Client: Which surface of the target, a bacterial DUF4160 domain-containing protein, does this nanobody cover?

Target: MPTIMRFSTSRLTIYPNEHGLPHFHLEFIDGDRCSVAIETLEILVGEVNPPKKMAEAIKWAVENQALLFAKWEEITR

Starting nanobody: QVQLQESGGGLVQAGGSLRLSCAASGFIDELLGMGWYRQAPGKEREFVAAIFSSGTTRYADSVKGRFTISRDNAKNTVYLQMNSLKPEDTAVYYCAALIIPGDAFEFYWGQGTQVTVSS

Predicted starting complex, target first:
């Protein structure tokens, strides 16, 4: 199961067997989780509280969107 | 605390052009991206274009080659140059911004600006 990146309190994962819009998952050590669209960085499913704890991951994702699209295609093909 | 103000909408004939502007104001620690969505009557809001702090731009397939997003970082302002407009482009266009103001992290939305393309 490919974890793409680990952050201080979360991890960013792209699962195989996914379809639809390219997206990644954020899973937090406190049990919160969500899915995020790679193209727009919108939350698709889930809630994260407080929302600020997503900031580290989303800032990284903004700088690495090309990598995330490439990983999506590689992992979900 | 954060406000987005769109301008530049209006009525234009098919084949014409419009340039939309959106300025972000208020307390902004980091502006991670700005973009445009649109909503036609009776339809869901759809993504149009975005530009991110990395410089990356994204476009919906339906507007590629006709619309260009750009920004002025000094003014926290994004522009959408819309060329070769079609009646199908008729919609309310909403500015959106991905901002970290203090300890919040959310998408912010403008009030919308009407674009009407007559045939």
């Amino acid at each position: 199961m490919p974890t793409i990146m680990r952050f201080s309190t979360s991890r960013l994962t792209i699962y195989p067997n996914e379809h639809g819009l390219p997206h990644f998952h954020l899973e937090f050590i406190d049990g919160d989780r969500c899915s995020v669209a790679i193209e727009t960085l919108e939350i698709l499913v889930g809630e994260v509280n407080p929302p600020k704890k997503m900031a580290e991951a989303i800032k990284w994702a903004v700088e690495n969107q090309a990598l995330l699209f490439a990983k999506w295609e590689e992992i979900t093909r | 605390q954060v406000q987005l103000q769109e301008s530049g909408g209006g009525l234009v004939q098919a084949g014409g052009s419009l340039r939309l502007s959106c300025a972000a104001s208020g307390f902004i620690d980091e502006l991670l991206g700005m973009g445009w969505y649109r909503q036609a009557p009776g339809k869901e809001r759809e993504f149009v274009a975005a530009i991110f702090s990395s410089g990356t731009t994204r476009y919906a397939d339906s507007v590629k080659g006709r619309f260009t997003i750009s920004r002025d970082n000094a003014k926290n302002t994004v522009y959408l140059q819309m060329n070769s407009l079609k009646p199908e482009d008729t919609a309310v266009y909403y500015c959106a911004a991905l901002i970290i103001p203090g300890d919040a992290f959310e998408f912010y939305w403008g009030q919308g600006t009407q674009v009407t393309v007559s045939s």

Consultant: It covers a loop from Glu39 to Ile43 and a neighboring helical face between Pro51 and Phe69. There the target's hydrophobic Leu41, Met54, Ile58 and Val62 lie among glutamates and lysines. Numbering is sequential along each chain, without an antibody scheme. All structures and binding effects here come from computation rather than measurement. Each mutant is compared with its parent, the best nanobody so far.

Client: What does arginine in place of Phe105 do?

Consultant: This CDR3 phenylalanine rests on the target's Pro51, Met54 and Ile58. Predicted binding is reduced, so the starting design remains the parent. No reliable bound arrangement emerges, but a charged side chain probably suits this nonpolar patch poorly.

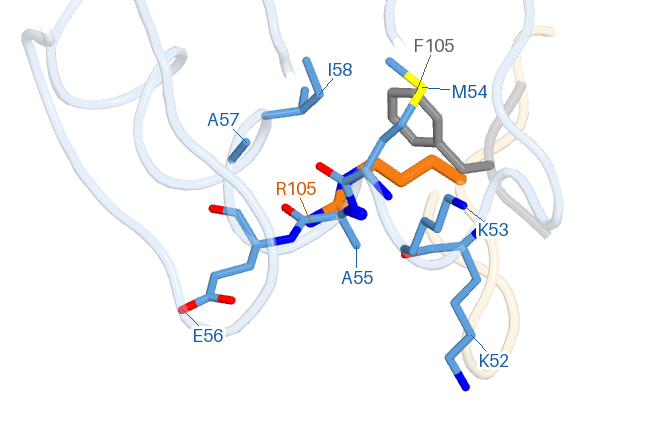
Arginine (orange) in place of Phe105 (gray) is overlaid on the parent's pose, with target residues including Met54 and Ile58 in blue. Each close-up shows one of several predicted models, with close polar atoms joined by dashes; the discussion ignores those that don't recur across predictions.

Client: And glycine in place of Ser54, with valine in place of Ile100?

Consultant: Ser54, in CDR2, touches target Val62 and Glu63 and hydrogen-bonds to the Val62 backbone. Ile100, in CDR3, lies against target Lys59. The pair comes out behind and cannot be placed with confidence. Both side chains shrink, which may cost contact, though their effects cannot be separated.

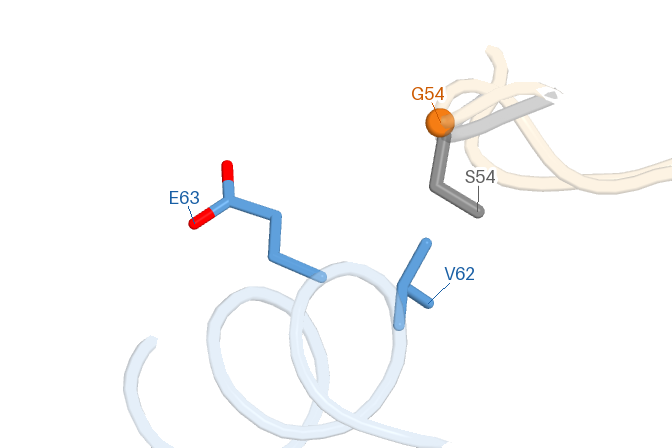
Glycine in place of Ser54 is shown beside target Val62 and Glu63.

Client: Suppose glycine in place of Ser54 comes with glycine in place of Asp103?

Consultant: Alongside that same serine, this removes a CDR3 aspartate that touches target Lys52. The calculation disfavors the mutant and leaves its pose uncertain. Two glycines may loosen the loops as well as removing contacts.

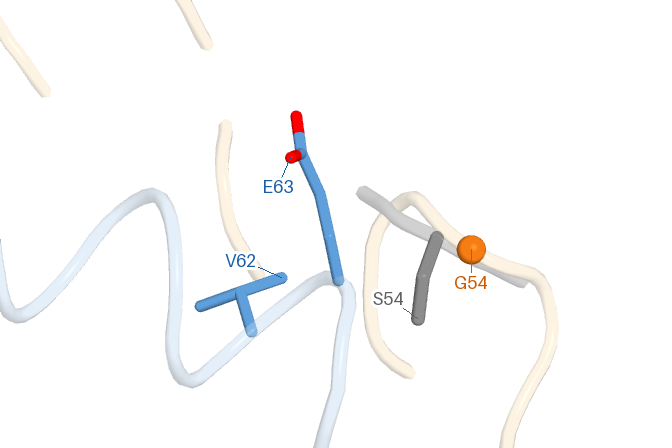
Target Val62 and Glu63 appear with this mutant's glycine in place of Ser54.

Client: How does asparagine in place of Leu32 fare?

Consultant: Leu32, in CDR1, leans on target Lys59. Predicted binding drops, with no dependable model of the complex. Lysine has a long hydrocarbon stem, which leucine plausibly covers better than a polar amide can.

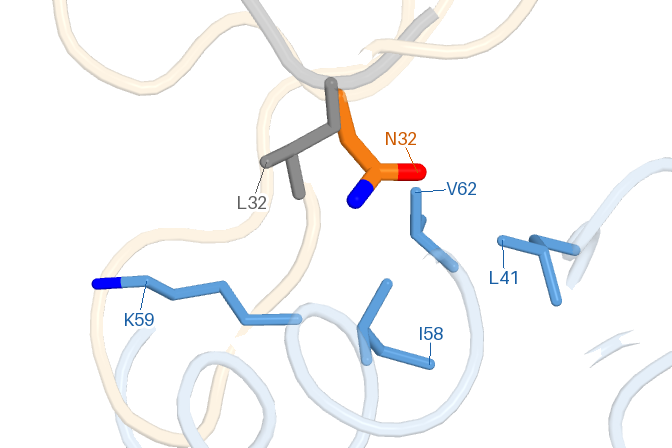
Asparagine in place of Leu32 is laid onto the parent's pose near target Ile58, Lys59 and Val62.

Client: What about tryptophan in place of Glu30, plus valine in place of Ser53?

Consultant: Glu30, in CDR1, forms a salt bridge with target Lys59, while Ser53, in CDR2, only grazes target Val62 and Glu63. This mutant falls behind in the prediction, and its contacts are unresolved. Either the lost charge pair or the added bulk could be responsible.

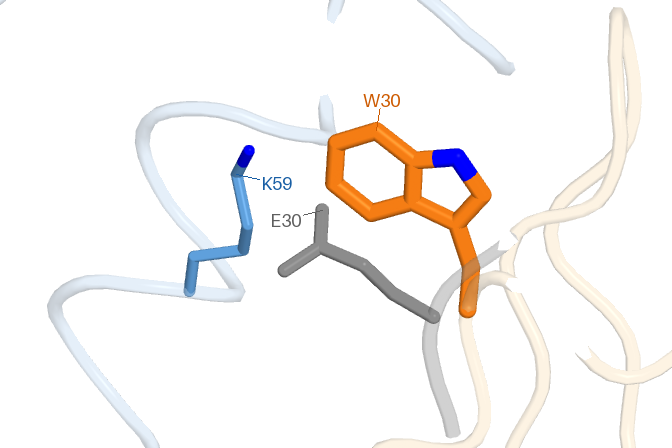
Tryptophan in place of Glu30 is drawn with target Lys59.

Client: And arginine in place of Asp103?

Consultant: The aspartate sits against target Lys52. Reversing its charge reduces predicted binding, so the parent is still the starting design. The pose is uncertain, but repulsion between arginine and lysine is a reasonable guess.

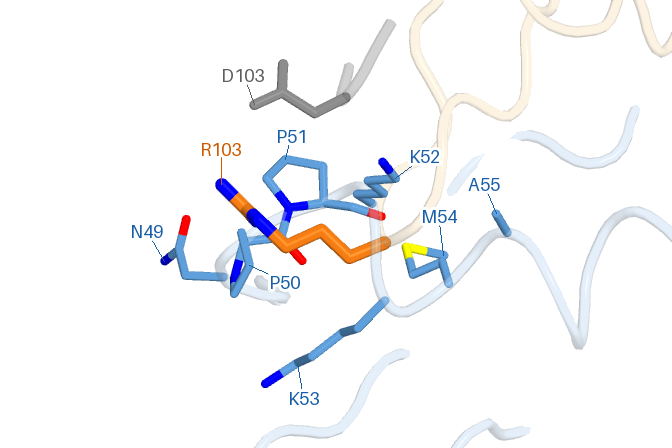
Arginine in place of Asp103 is superimposed on the parent's pose near target Pro51, Lys52 and Lys53.

Client: What happens with tyrosine in place of Phe107?

Consultant: This CDR3 ring lies against target Glu42. Predicted binding is improved, and the mutant becomes the parent. Tyrosine keeps that contact and adds a hydrogen bond to the backbone of target Thr40. The ring apparently holds the new hydroxyl within reach of the loop, gaining a polar bond without sacrificing packing.

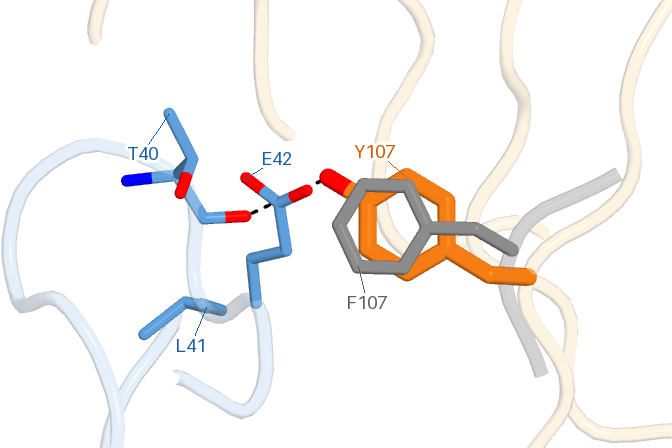
Tyrosine in place of Phe107 is shown with target Thr40, Leu41 and Glu42.

Client: How about threonine in place of Phe52?

Consultant: Phe52, in CDR2, spans target Thr40, Leu41 and Gln65. The mutation is strongly disfavored by the calculation, and no trustworthy pose results. Threonine is probably too small to bridge the target's loop and helix as the ring does.

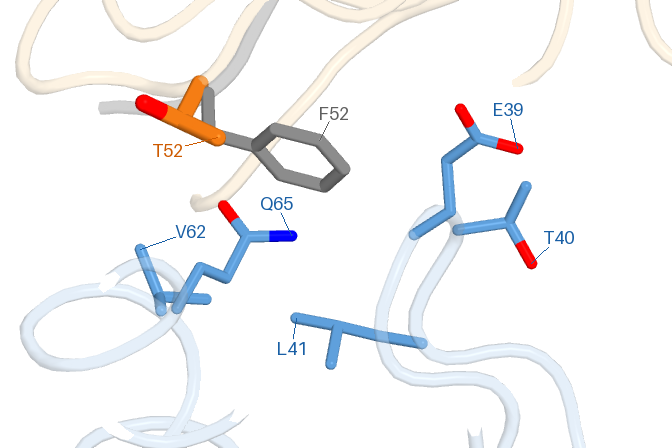
Threonine in place of Phe52 is overlaid on the parent's pose by target Thr40, Leu41 and Gln65.

Client: What if threonine in place of Phe52 is joined by tyrosine in place of Ser54?

Consultant: That changes both the bridging ring and the serine bonded to target Val62. The pair comes out far behind the parent, without a clear bound arrangement. An aromatic ring two positions along does not appear to substitute for Phe52.

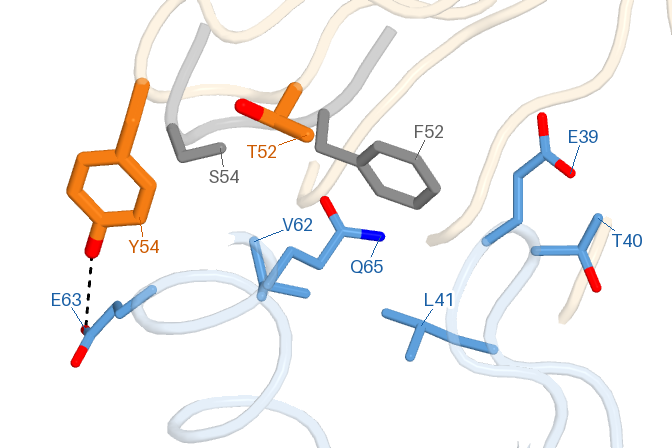
Threonine in place of Phe52 and tyrosine in place of Ser54 appear with target Leu41, Val62, Glu63 and Gln65.

Client: What does histidine in place of Arg58 do?

Consultant: Arg58, in CDR2, makes a salt bridge with target Glu39 and touches target Phe69. Predicted binding is essentially unchanged, and the parent stays. Histidine touches both residues without the salt bridge, while the binder's framework Tyr37 stops packing against target Glu42. The charge pair seems dispensable, perhaps because water competes for it.

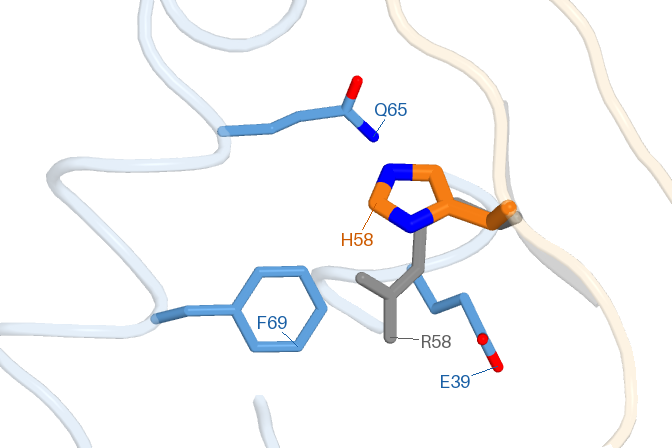
Histidine in place of Arg58 is drawn with target Glu39, Gln65 and Phe69.

Client: And asparagine in place of Arg58?

Consultant: It replaces the same arginine, against target Glu39 and Phe69. This mutant comes out ahead in the prediction, so Asn58 joins Tyr107 in the parent. Asparagine touches Glu39 and hydrogen-bonds to its backbone. A short amide meeting the main chain may cost less freedom of motion than pairing two long, flexible side chains.

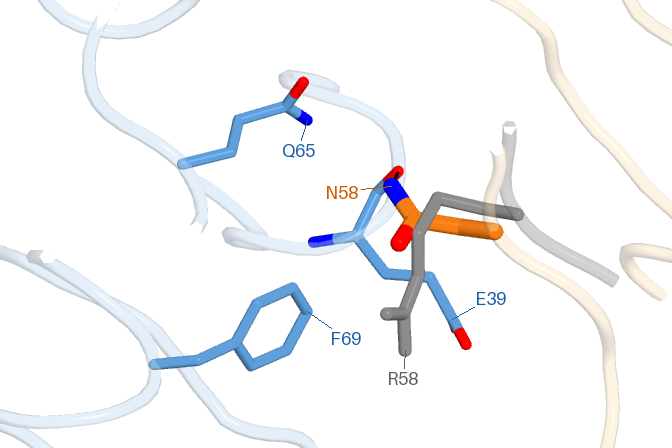
Asparagine in place of Arg58 is shown near target Glu39, Gln65 and Phe69.

Client: How do leucine in place of Ile100 and phenylalanine in place of Ala104 fare together?

Consultant: Both are in CDR3, where Ile100 now contacts target Ala55 and Lys59, and Ala104 just brushes target Lys52. The calculation disfavors the pair. Leucine keeps the same partners, and phenylalanine finds no stable one. Elsewhere, binder Asn58 gains contact with target Phe69, and binder Tyr107 with target Thr40, so the contacts do not explain the decline.

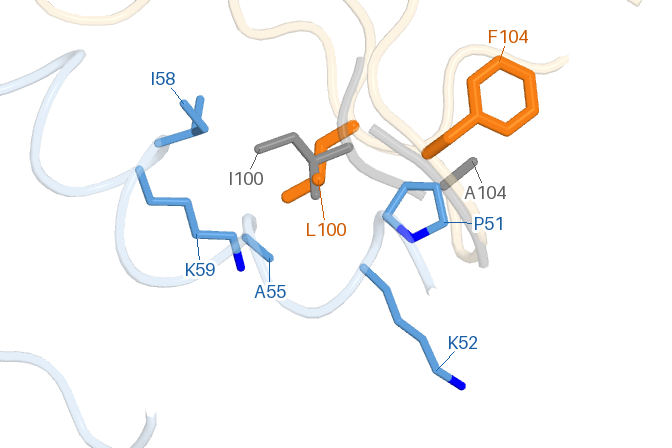
Leucine in place of Ile100 and phenylalanine in place of Ala104 appear with target Lys52, Ala55 and Lys59.

Client: What about proline in place of Phe52?

Consultant: In this parent the ring covers target Thr40, Leu41, Val62 and Gln65. Predicted binding is greatly reduced, and the complex cannot be modelled reliably. As with threonine, losing the broad aromatic surface is the likely cause, and proline may also distort CDR2.

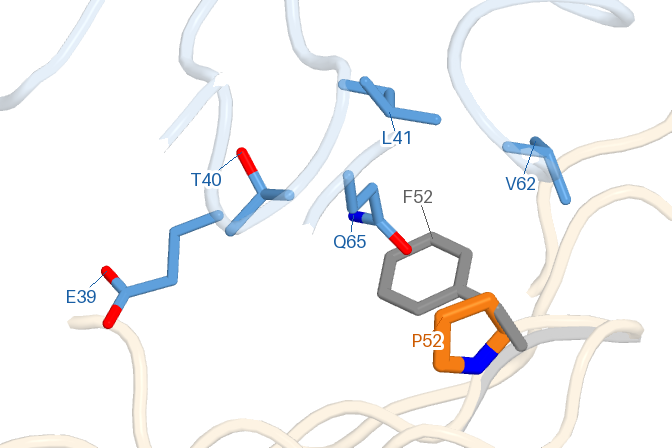
Proline in place of Phe52 is laid onto the parent's pose beside target Thr40, Leu41, Val62 and Gln65.

Client: And alanine in place of Ser54, on its own?

Consultant: The serine still touches target Val62 and Glu63 and bonds to the Val62 backbone. Alanine comes out behind in the prediction. It touches both residues but loses the hydrogen bond, which suggests that the hydroxyl matters. New contacts from binder Phe52 to target Glu39, and from binder Asn58 to target Phe69, apparently do not compensate.

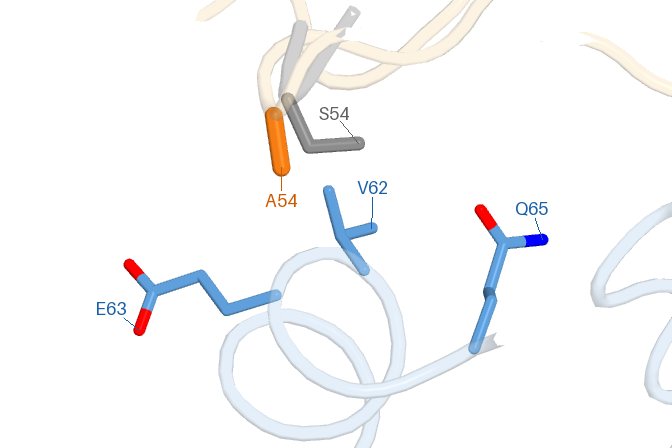
Alanine in place of Ser54 is shown with target Val62, Glu63 and Gln65.

Client: What happens with asparagine in place of Leu98?

Consultant: Leu98, in CDR3, meets target Leu41. The calculation heavily disfavors this mutation. Asparagine only skims target Thr40 and Leu41, and packing is also lost between binder Leu32 and target Val62, and between binder Tyr37 and target Glu42. The two leucines probably form a hydrophobic anchor, where an amide would shed water with little in return.

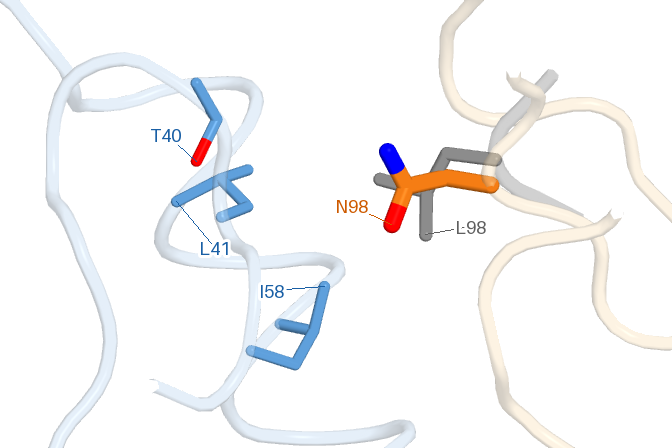
Asparagine in place of Leu98 is drawn with target Thr40, Leu41 and Ile58.

Client: How about leucine in place of Tyr107?

Consultant: The tyrosine rests on target Glu42 and bonds to the backbone of target Thr40. Predicted binding is reduced, so Tyr107 stays. Leucine makes no such bond and scarcely reaches Glu42, suggesting that hydrophobicity alone is insufficient here.

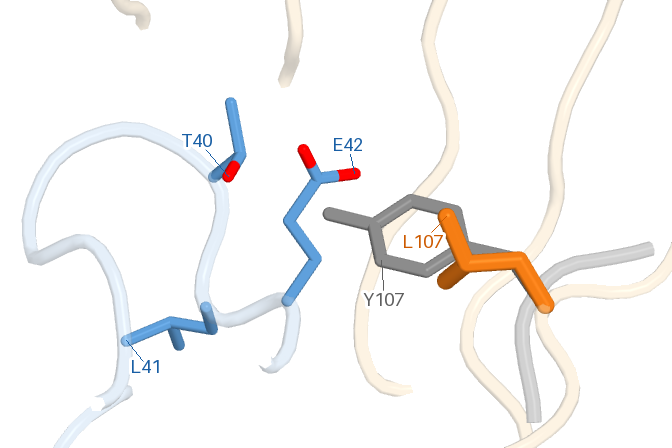
Leucine in place of Tyr107 appears beside target Thr40, Leu41 and Glu42.

Client: What of tyrosine in place of Ala104, together with tyrosine in place of Phe105?

Consultant: Ala104 has only a glancing contact with target Lys52, while Phe105 lies on target Met54 and Ile58. Predicted binding is greatly improved, and both tyrosines pass into the parent. Tyr105 keeps the ring's contacts, adds target Ile43 and hydrogen-bonds to the backbone of target Leu41. Tyr104 merely grazes target Pro51.

The surroundings shift too. Binder Leu32 gains target Ile58, and binder Pro101 gains target Met54 and Ala55. The binder loses its Glu30 salt bridge to target Lys59, and the packing of its Tyr37 and Ser54 against target Glu42 and Val62, respectively. The new backbone bond is a plausible explanation, but neither mutation is tested alone, so the credit belongs to the pair.

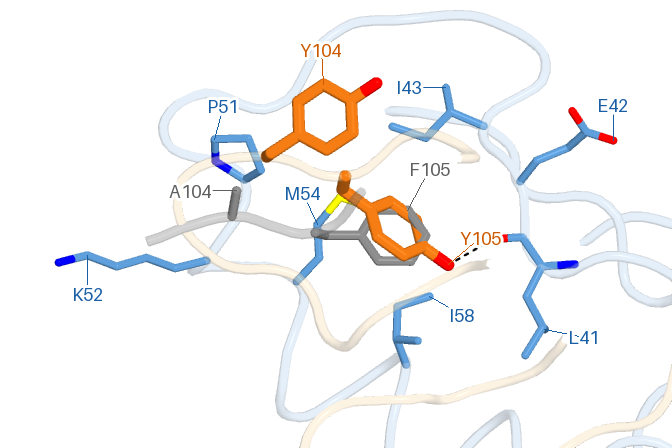
Tyrosines in place of Ala104 and Phe105 are shown with target Leu41, Ile43, Pro51, Met54 and Ile58.

Client: And threonine in place of Ser54?

Consultant: Here the serine bonds to the backbone of target Val62 and touches target Glu63. The mutant comes out far behind in the prediction. Threonine touches both residues but lacks the hydrogen bond, perhaps because its methyl group turns the hydroxyl away. The binder's Leu32 and Pro101 also lose their newly gained contacts. Its Glu30 salt bridge returns, its Ile100 reaches target Ala55 and its Tyr105 bonds to the backbone of target Ile43, evidently without making up the difference.

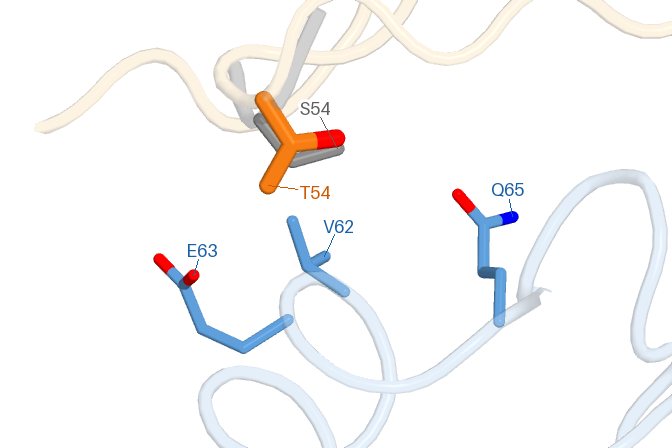
Threonine in place of Ser54 is drawn with target Val62, Glu63 and Gln65.

Client: Which design ranks highest overall?

Consultant: The one carrying Asn58, Tyr104, Tyr105 and Tyr107. It comes out far ahead of the start in the prediction, with a confidently modelled interface.

Its sequence is: QVQLQESGGGLVQAGGSLRLSCAASGFIDELLGMGWYRQAPGKEREFVAAIFSSGTTNYADSVKGRFTISRDNAKNTVYLQMNSLKPEDTAVYYCAALIIPGDYYEYYWGQGTQVTVSS

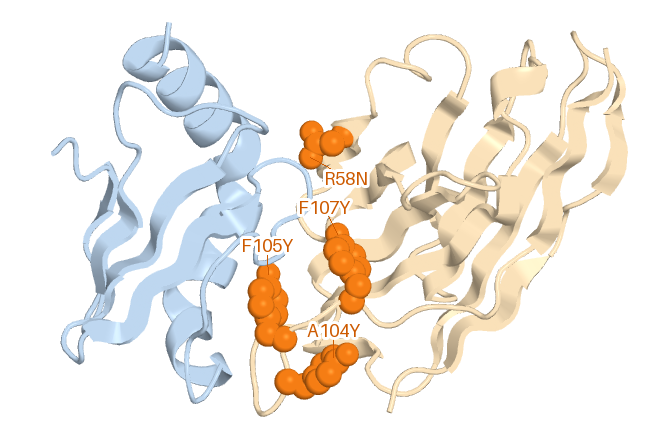
The whole complex shows the target in pale blue and the binder in pale orange, with side chains that differ from the start as orange spheres.

Client: So what does this target want from a binder?

Consultant: The predictions favor a hydrophobic center surrounded by hydrogen bonds to the target's backbone. At the center, the binder's aromatic Phe52 and aliphatic Leu98 cover target Leu41, while its Leu32, Ile100 and Pro101 lie along the helical face. Around them, binder Asn58, Tyr107 and Tyr105 bond to the main chain of target Glu39, Thr40 and Leu41, respectively, and the small, unbranched Ser54 bonds to that of target Val62. Tyrosine seems to suit places where a ring already fits and backbone lies within reach, and the top design does without either starting salt bridge.

The predictions argue against removing the binder's ring at 52 or 107, putting a polar amide at 32 or 98, or placing arginine at 103 or 105. They also favor keeping serine at 54, where even alanine and threonine fall behind.